# Mutating a minibinder against a MarR-type protein

The target is a bacterial HTH marR-type domain-containing protein: MNDTIDINENEWRLLQAVESGEASSQRKLAGHLDISLGMVNLCLRRLIKKGYIKTHGLNKRKVKYLLTPKGFTEKMKKTYHYTQKTISELSRIKSNIQNEICAQYLAGQRDFVIAGSGELADLTEIAIKNLKYGDILYKRKEEGSADVLIVAGEKFPLLDIVSKS

The starting binder has 72 residues: DEDEEDIKYRKILKEISDFLTKEPPKIQIKKLQGYDKLTEKEKSVLKISDLVFSGKFKEAIELYKEYKKAVQ

Predicted starting complex, target first:
Amino acid sequence: MNDTIDINENEWRLLQAVESGEASSQRKLAGHLDISLGMVNLCLRRLIKKGYIKTHGLNKRKVKYLLTPKGFTEKMKKTYHYTQKTISELSRIKSNIQNEICAQYLAGQRDFVIAGSGELADLTEIAIKNLKYGDILYKRKEEGSADVLIVAGEKFPLLDIVSKS
Amino acid sequence: DEDEEDIKYRKILKEISDFLTKEPPKIQIKKLQGYDKLTEKEKSVLKISDLVFSGKFKEAIELYKEYKKAVQ
């Protein structure tokens, strides 16, 4: 994926508003986005000059702003950037959990309990499965308010594990 | 009021936008879960994404419409 992002946050928000058809005028766009009319005007001029928005007006009173294919692509690139950051963080969290399980395994532990029903507990089960240690036994215990890994009776809060650098 | 063609255009853009926001991340999450092999449905998701990012917008729309019919 090309990692160059050509639009800023206001431009991205403006492209999303144009895509949805939520506003038909600069004044309505300004109200919808809660930014100044001058900022809307500047952003629209930039986006039109870049070829990301085109006007489709029948007359001077009804100017429509439409995303071009190029503008749609740029909007999706910035949207994807935010998604990719989230997925990269999940991958890092999974790696931290795997490192702790591997450390416990090397210390001789084979029986693991995953307590909790949150996303970290779900990811811990995935992490154990992916290590493919055939002699690991684990079970889920969905009771409790916090997600913990239990090894040899000792509780390791998953938040502490994933916070390690 | 917008004309009929503009309404159809906005609708298809919105559908593809929602699709590309939701479906490719699901595939990445499956890879995190250790499932590397892609189904034919998932291959189509990635192809639609690639067509959009390659600037082949018309082809992306056509493939998305085929995908939607096959899933329905």

The site is mostly helical. Binder helix 1 runs from target H56 and L66, past F72, to I87, L90 and I126. Helices 2 and 3 meet the target between P69 and K77. All structures and binding effects here come from calculation rather than experiment.

## Step 1: Q28F/G34A/F57Y

Binder Q28 hydrogen-bonds to target Y80 and Q84, G34 grazes N130, and F57 rests on P69 and F72. What follows from enlarging all three?

Prediction: The variant is strongly disfavored by the calculation. F28 lies against target Y80, T83, Q84 and I87, and Y57 gains hydrogen bonds. These contacts do not explain the drop.

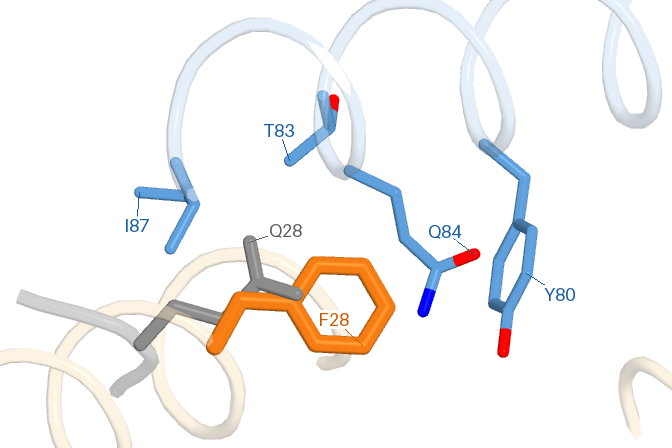
Q28F beside target Y80, T83, Q84 and I87, with the old side chain gray, the new orange and target residues blue. Throughout, dashed lines are the polar contacts of just the one model drawn; some don't hold up in repeat predictions, and the text doesn't count them.

## Step 2: Q28L/S49L/F53I/F57Y

Binder S49 has no lasting partner, while F53 touches target M1, M76 and K77. What if both change along with Q28 and F57?

Prediction: This design is predicted to bind better and becomes the parent sequence. L49 and I53 both reach target Y80, L28 keeps I87, and Y57 keeps P69. Hydrophobic cover for Y80 may help, though no mutation is isolated.

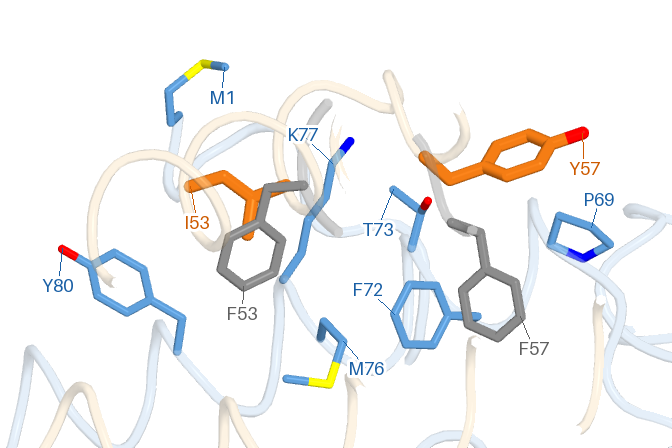
F53I and F57Y near target P69, F72, K77 and Y80.

## Step 3: L13F/L32K/Q33W

Binder L13 touches target P69 and F72, L32 meets L90, S91 and K94, and Q33 skims I126 and N130. How do two rings and a lysine fare?

Prediction: Computed binding is about unchanged, so the parent sequence stays. W33 takes over target L90, S91 and K94 as K32 shifts to I87, so gain and loss may cancel.

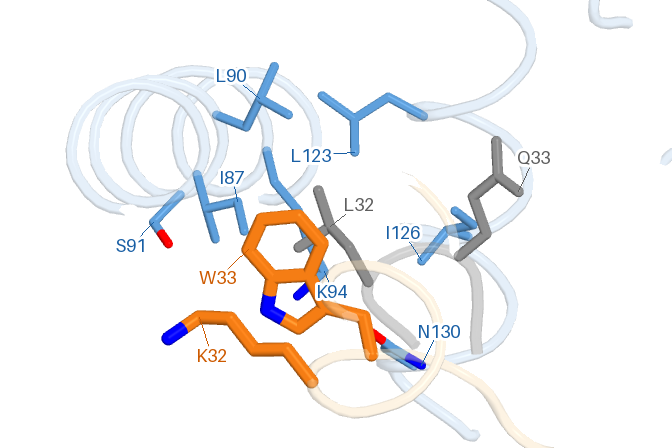
Q33W and L32K near target I87, L90 and I126, with the old binder overlaid on the new pose.

## Step 4: D1T/R10W/L49W

Binder D1 is free, R10 touches target L66 near the like-charged K64, and L49 touches Y80. What do a threonine and two tryptophans bring?

Prediction: The variant underperforms in silico. W10 spreads over target L67, T68, P69 and F72, while binder L13 loses P69. The new ring may crowd its neighbor.

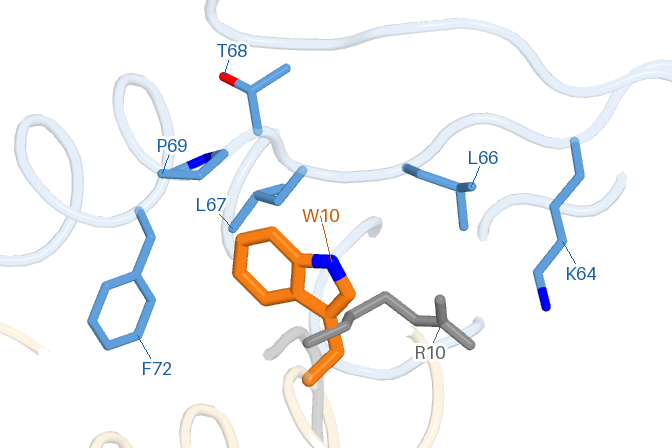
R10W with target K64, L66, P69 and F72.

## Step 5: D6E/Q33N/L49A

Binder D6 forms a salt bridge with target K54, Q33 skims I126, and L49 covers Y80. Does side-chain length matter here?

Prediction: Binding is predicted to be worse. E6 and A49 both lose their partners, and binder I16 and V52 leave target F72. Any of these losses could contribute.

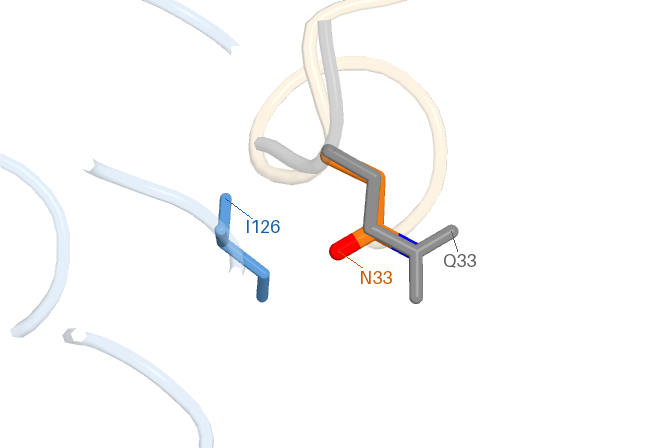
Q33N beside target I126.

## Step 6: L13I/K14Q/Q33P/I53W

Binder L13 sits on target P69 and F72, K14 on E19, and I53 on K77 and Y80, with Q33 near I126. What happens when all four change?

Prediction: The calculation strongly disfavors the set and finds no reliable binding arrangement. Proline may disturb helix 1, or tryptophan may not fit, but there are no trustworthy contacts to check.

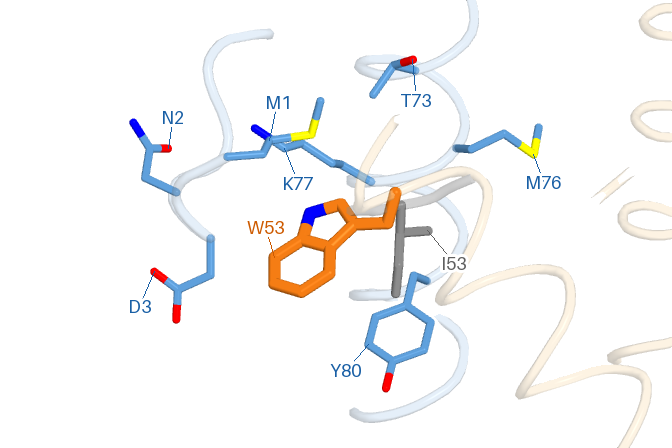
I53W near target M76, K77 and Y80.

## Step 7: R10K/K14N/S17Y

Binder S17 hydrogen-bonds to target E19 and K75 and touches F72, while R10 meets L66 and K14 meets E19. How does this helix face respond?

Prediction: It is predicted to bind far worse, and its placement is uncertain. Tyrosine may be too large for the serine's polar niche.

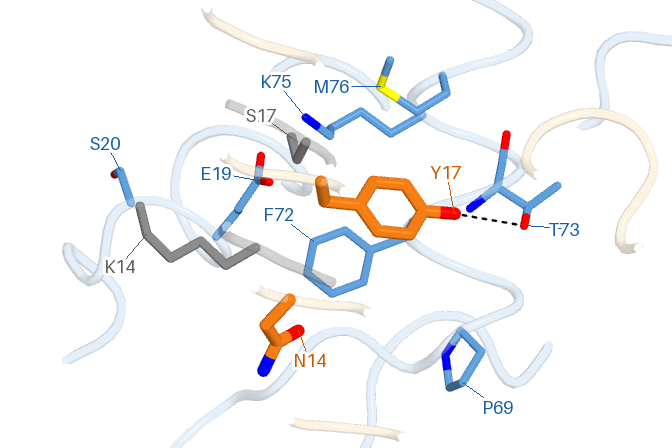
S17Y and K14N near target E19, F72 and K75.

## Step 8: D1G/S17G/L32P

Binder D1 is free, S17 bridges target E19 and K75, and the L32 backbone hydrogen-bonds to K94. What do glycines and a proline do?

Prediction: Together they are disfavored by the calculation. G17 loses the serine's hydrogen bonds, and P32 holds no contact. Both residue types also tend to destabilize helices, which may add to the cost.

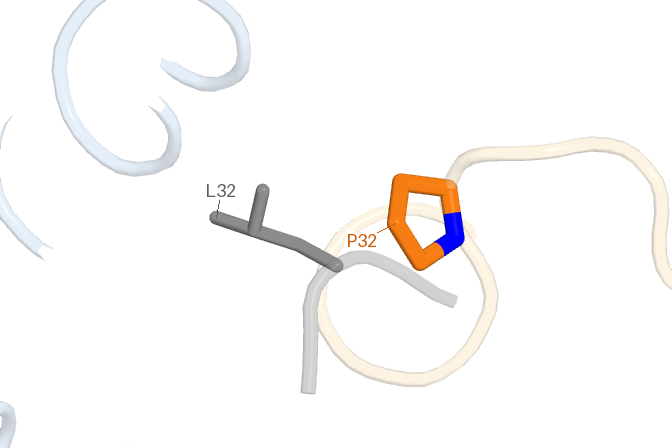
L32P, with the old binder overlaid on the new pose and no target residue near enough to draw.

## Step 9: E2Y/L13F/I53A/Y57F

Binder E2 is free, L13 and Y57 share target P69, and I53 lies on K77 and Y80. What comes of redistributing their bulk?

Prediction: The design underperforms badly in silico. Y2 finds target H56 and L66, but F13 loses F72 and A53 loses Y80. Alanine is probably too short to cover that surface.

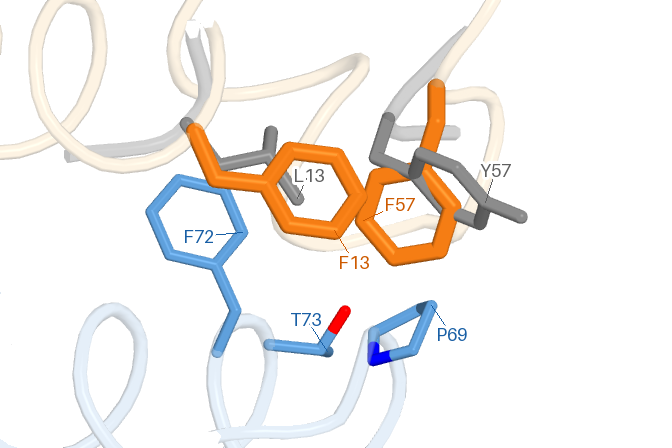
L13F and Y57F around target P69, F72 and T73.

## Step 10: D1Y/D6E/L32Q/L49E

Binder D1 is free, D6 pairs with target K54, and L32 and L49 cover L90 and Y80. What if both leucines turn polar as the aspartates change?

Prediction: Far worse binding is predicted, with no dependable pose. Polar groups are costly to bury, so losing the leucines is a plausible cause.

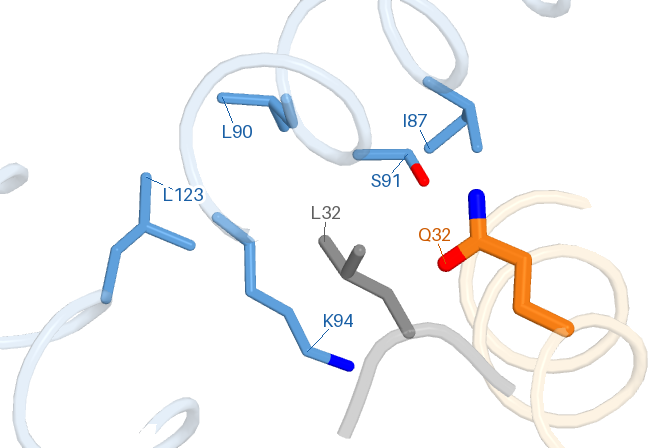
L32Q near target L90, S91 and K94, with the variant overlaid on the earlier design's pose.

## Step 11: E2D/R10A/K14N/S17R

Binder E2 is free, R10 touches target L66, and K14 and S17 both meet E19. How does this rearrangement of charge fare?

Prediction: The calculation disfavors it. R17 forms a salt bridge with target E19, but the bond to K75 disappears, A10 leaves L66, and N14 hardly reaches E19. The new pairing apparently does not cover the losses.

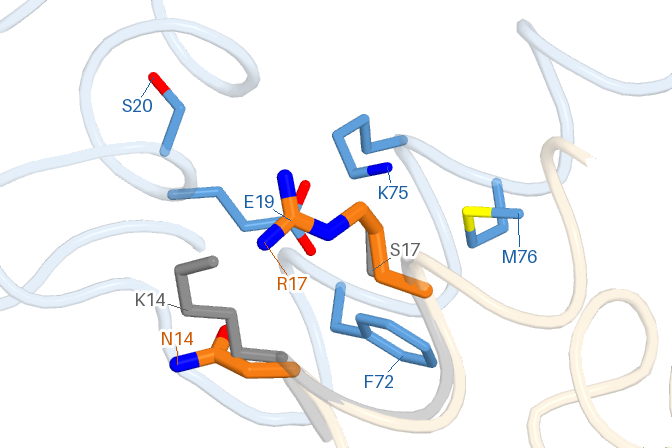
S17R and K14N with target E19, F72 and K75.

## Step 12: L13M/L32Y/G34R

Binder L13 spans target P69 and F72, L32 meets L90, S91 and K94, and G34 grazes N130. What do longer side chains do?

Prediction: The variant is predicted to bind far worse. M13 keeps only target F72, Y32 moves to I87, and binder I53 loses Y80. The binder may have shifted across the site.

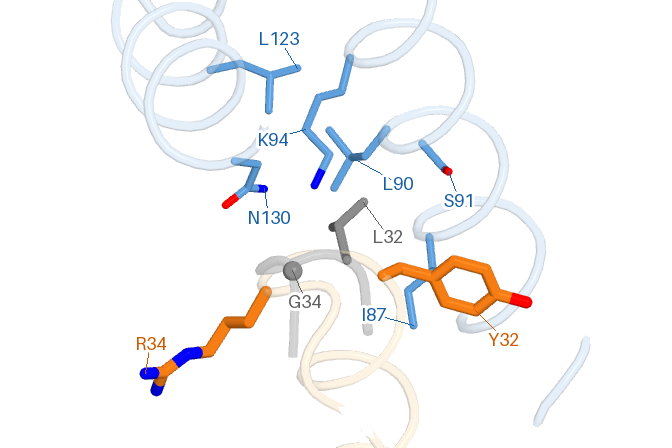
L32Y and G34R near target I87, L90, K94 and N130.

## Step 13: E2D/R10Y/L49F

Binder E2 is free, R10 touches target L66, and L49 touches Y80. How do aromatic rings serve at those two contacts?

Prediction: This set is heavily disfavored by the calculation. Y10 keeps target L66 and F49 touches M76 and Y80, but binder I53 loses Y80. Phenylalanine may displace its helical neighbor.

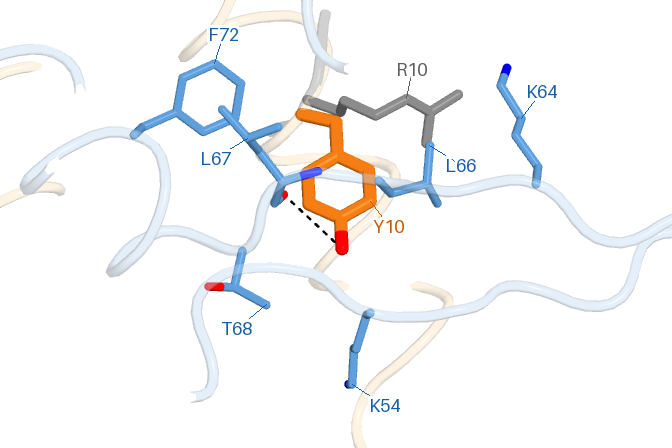
R10Y among target K54, K64, L66 and F72.

## Step 14: R10Y/L28R/I29W/Q33N

Binder R10 touches target L66, L28 rests on I87, I29 grazes I87, and Q33 skims I126. What results from replacing them together?

Prediction: The combination underperforms in silico. Y10 hydrogen-bonds to the target E19 backbone, R28 bonds to Y80 and Q84, and W29 reaches I126. These added contacts leave the decline unexplained.

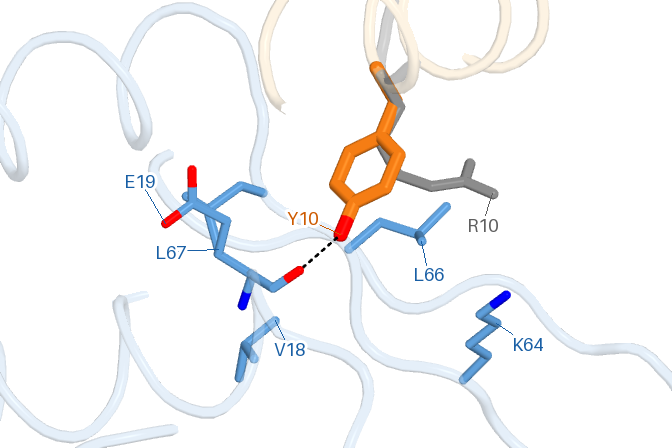
R10Y with target V18, E19, L66 and L67.

## Step 15: E2N/L13V/Y57R

Binder E2 is free, while L13 and Y57 both touch target P69. What happens with valine and arginine beside that proline?

Prediction: Modelled binding is far worse. R57 still touches target P69, but V13 does not, and binder I16 loses F72. Thinner hydrophobic packing is a likely contributor.

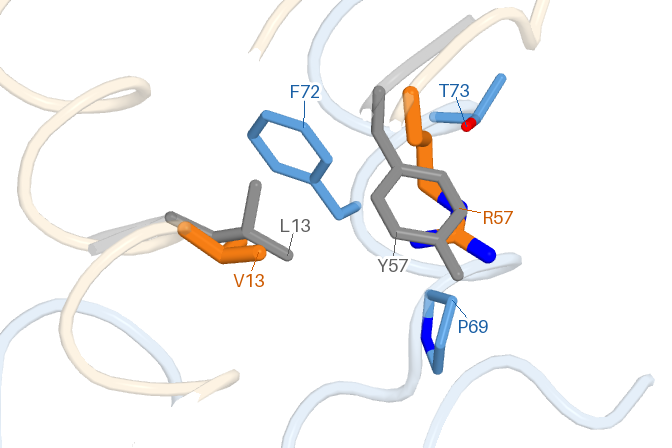
L13V and Y57R near target P69, F72 and T73.

## Step 16: D1S/Y9Q/I29W

In the parent sequence, D1 and Y9 have no lasting partners, and I29 only grazes target I87. What does changing these three do?

Prediction: The variant is favored by the calculation and becomes the parent sequence. W29 lies against target L90 and I126, while S1 and Q9 make only glancing contact and binder D6 loses its salt bridge. Tryptophan plausibly fills a hydrophobic patch, but it is not tested alone and also appears in the disfavored step 14.

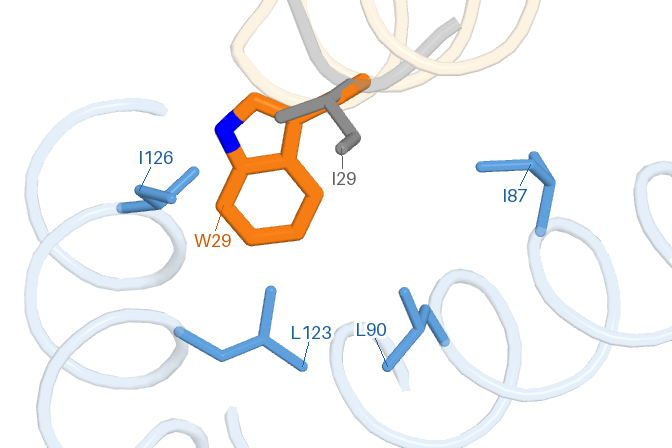
I29W with target I87, L90, L123 and I126.

## What the predictions favor

The best design carries Q28L/S49L/F53I/F57Y and D1S/Y9Q/I29W, and is predicted to bind far better than the start, with a confidently modelled interface: SEDEEDIKQRKILKEISDFLTKEPPKILWKKLQGYDKLTEKEKSVLKILDLVISGKYKEAIELYKEYKKAVQ

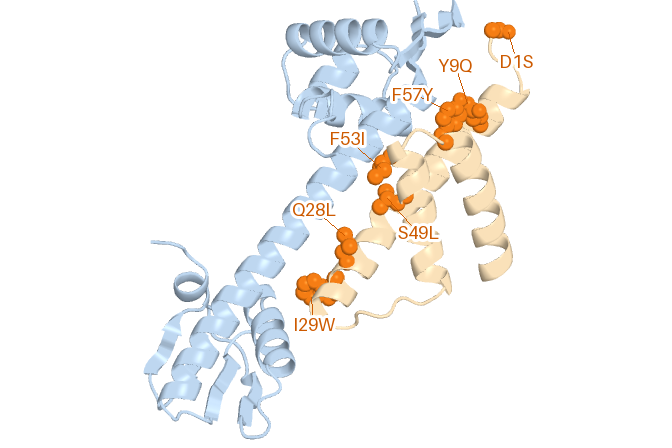
The final complex, with the target pale blue, the binder pale orange and side chains changed from the start as orange spheres.

The predictions favor a long hydrophobic face with a small polar anchor. Binder L13, I16 and V52 gather around target F72, with Y57 on P69, while binder S17 hydrogen-bonds to target E19 and K75. Medium aliphatic side chains at binder 49 and 53 share target Y80. Farther along, binder L28, W29 and L32 cover target I87, L90 and I126.

Because mutations come in groups, advice on single positions is an inference. The calculations disfavor sets that replace binder S17, put proline in helix 1, shrink I53 to alanine, or make position 49 tiny, charged or aromatic. No set replacing binder R10, L13 or L32 outperforms its parent sequence in silico, even when it adds new contacts.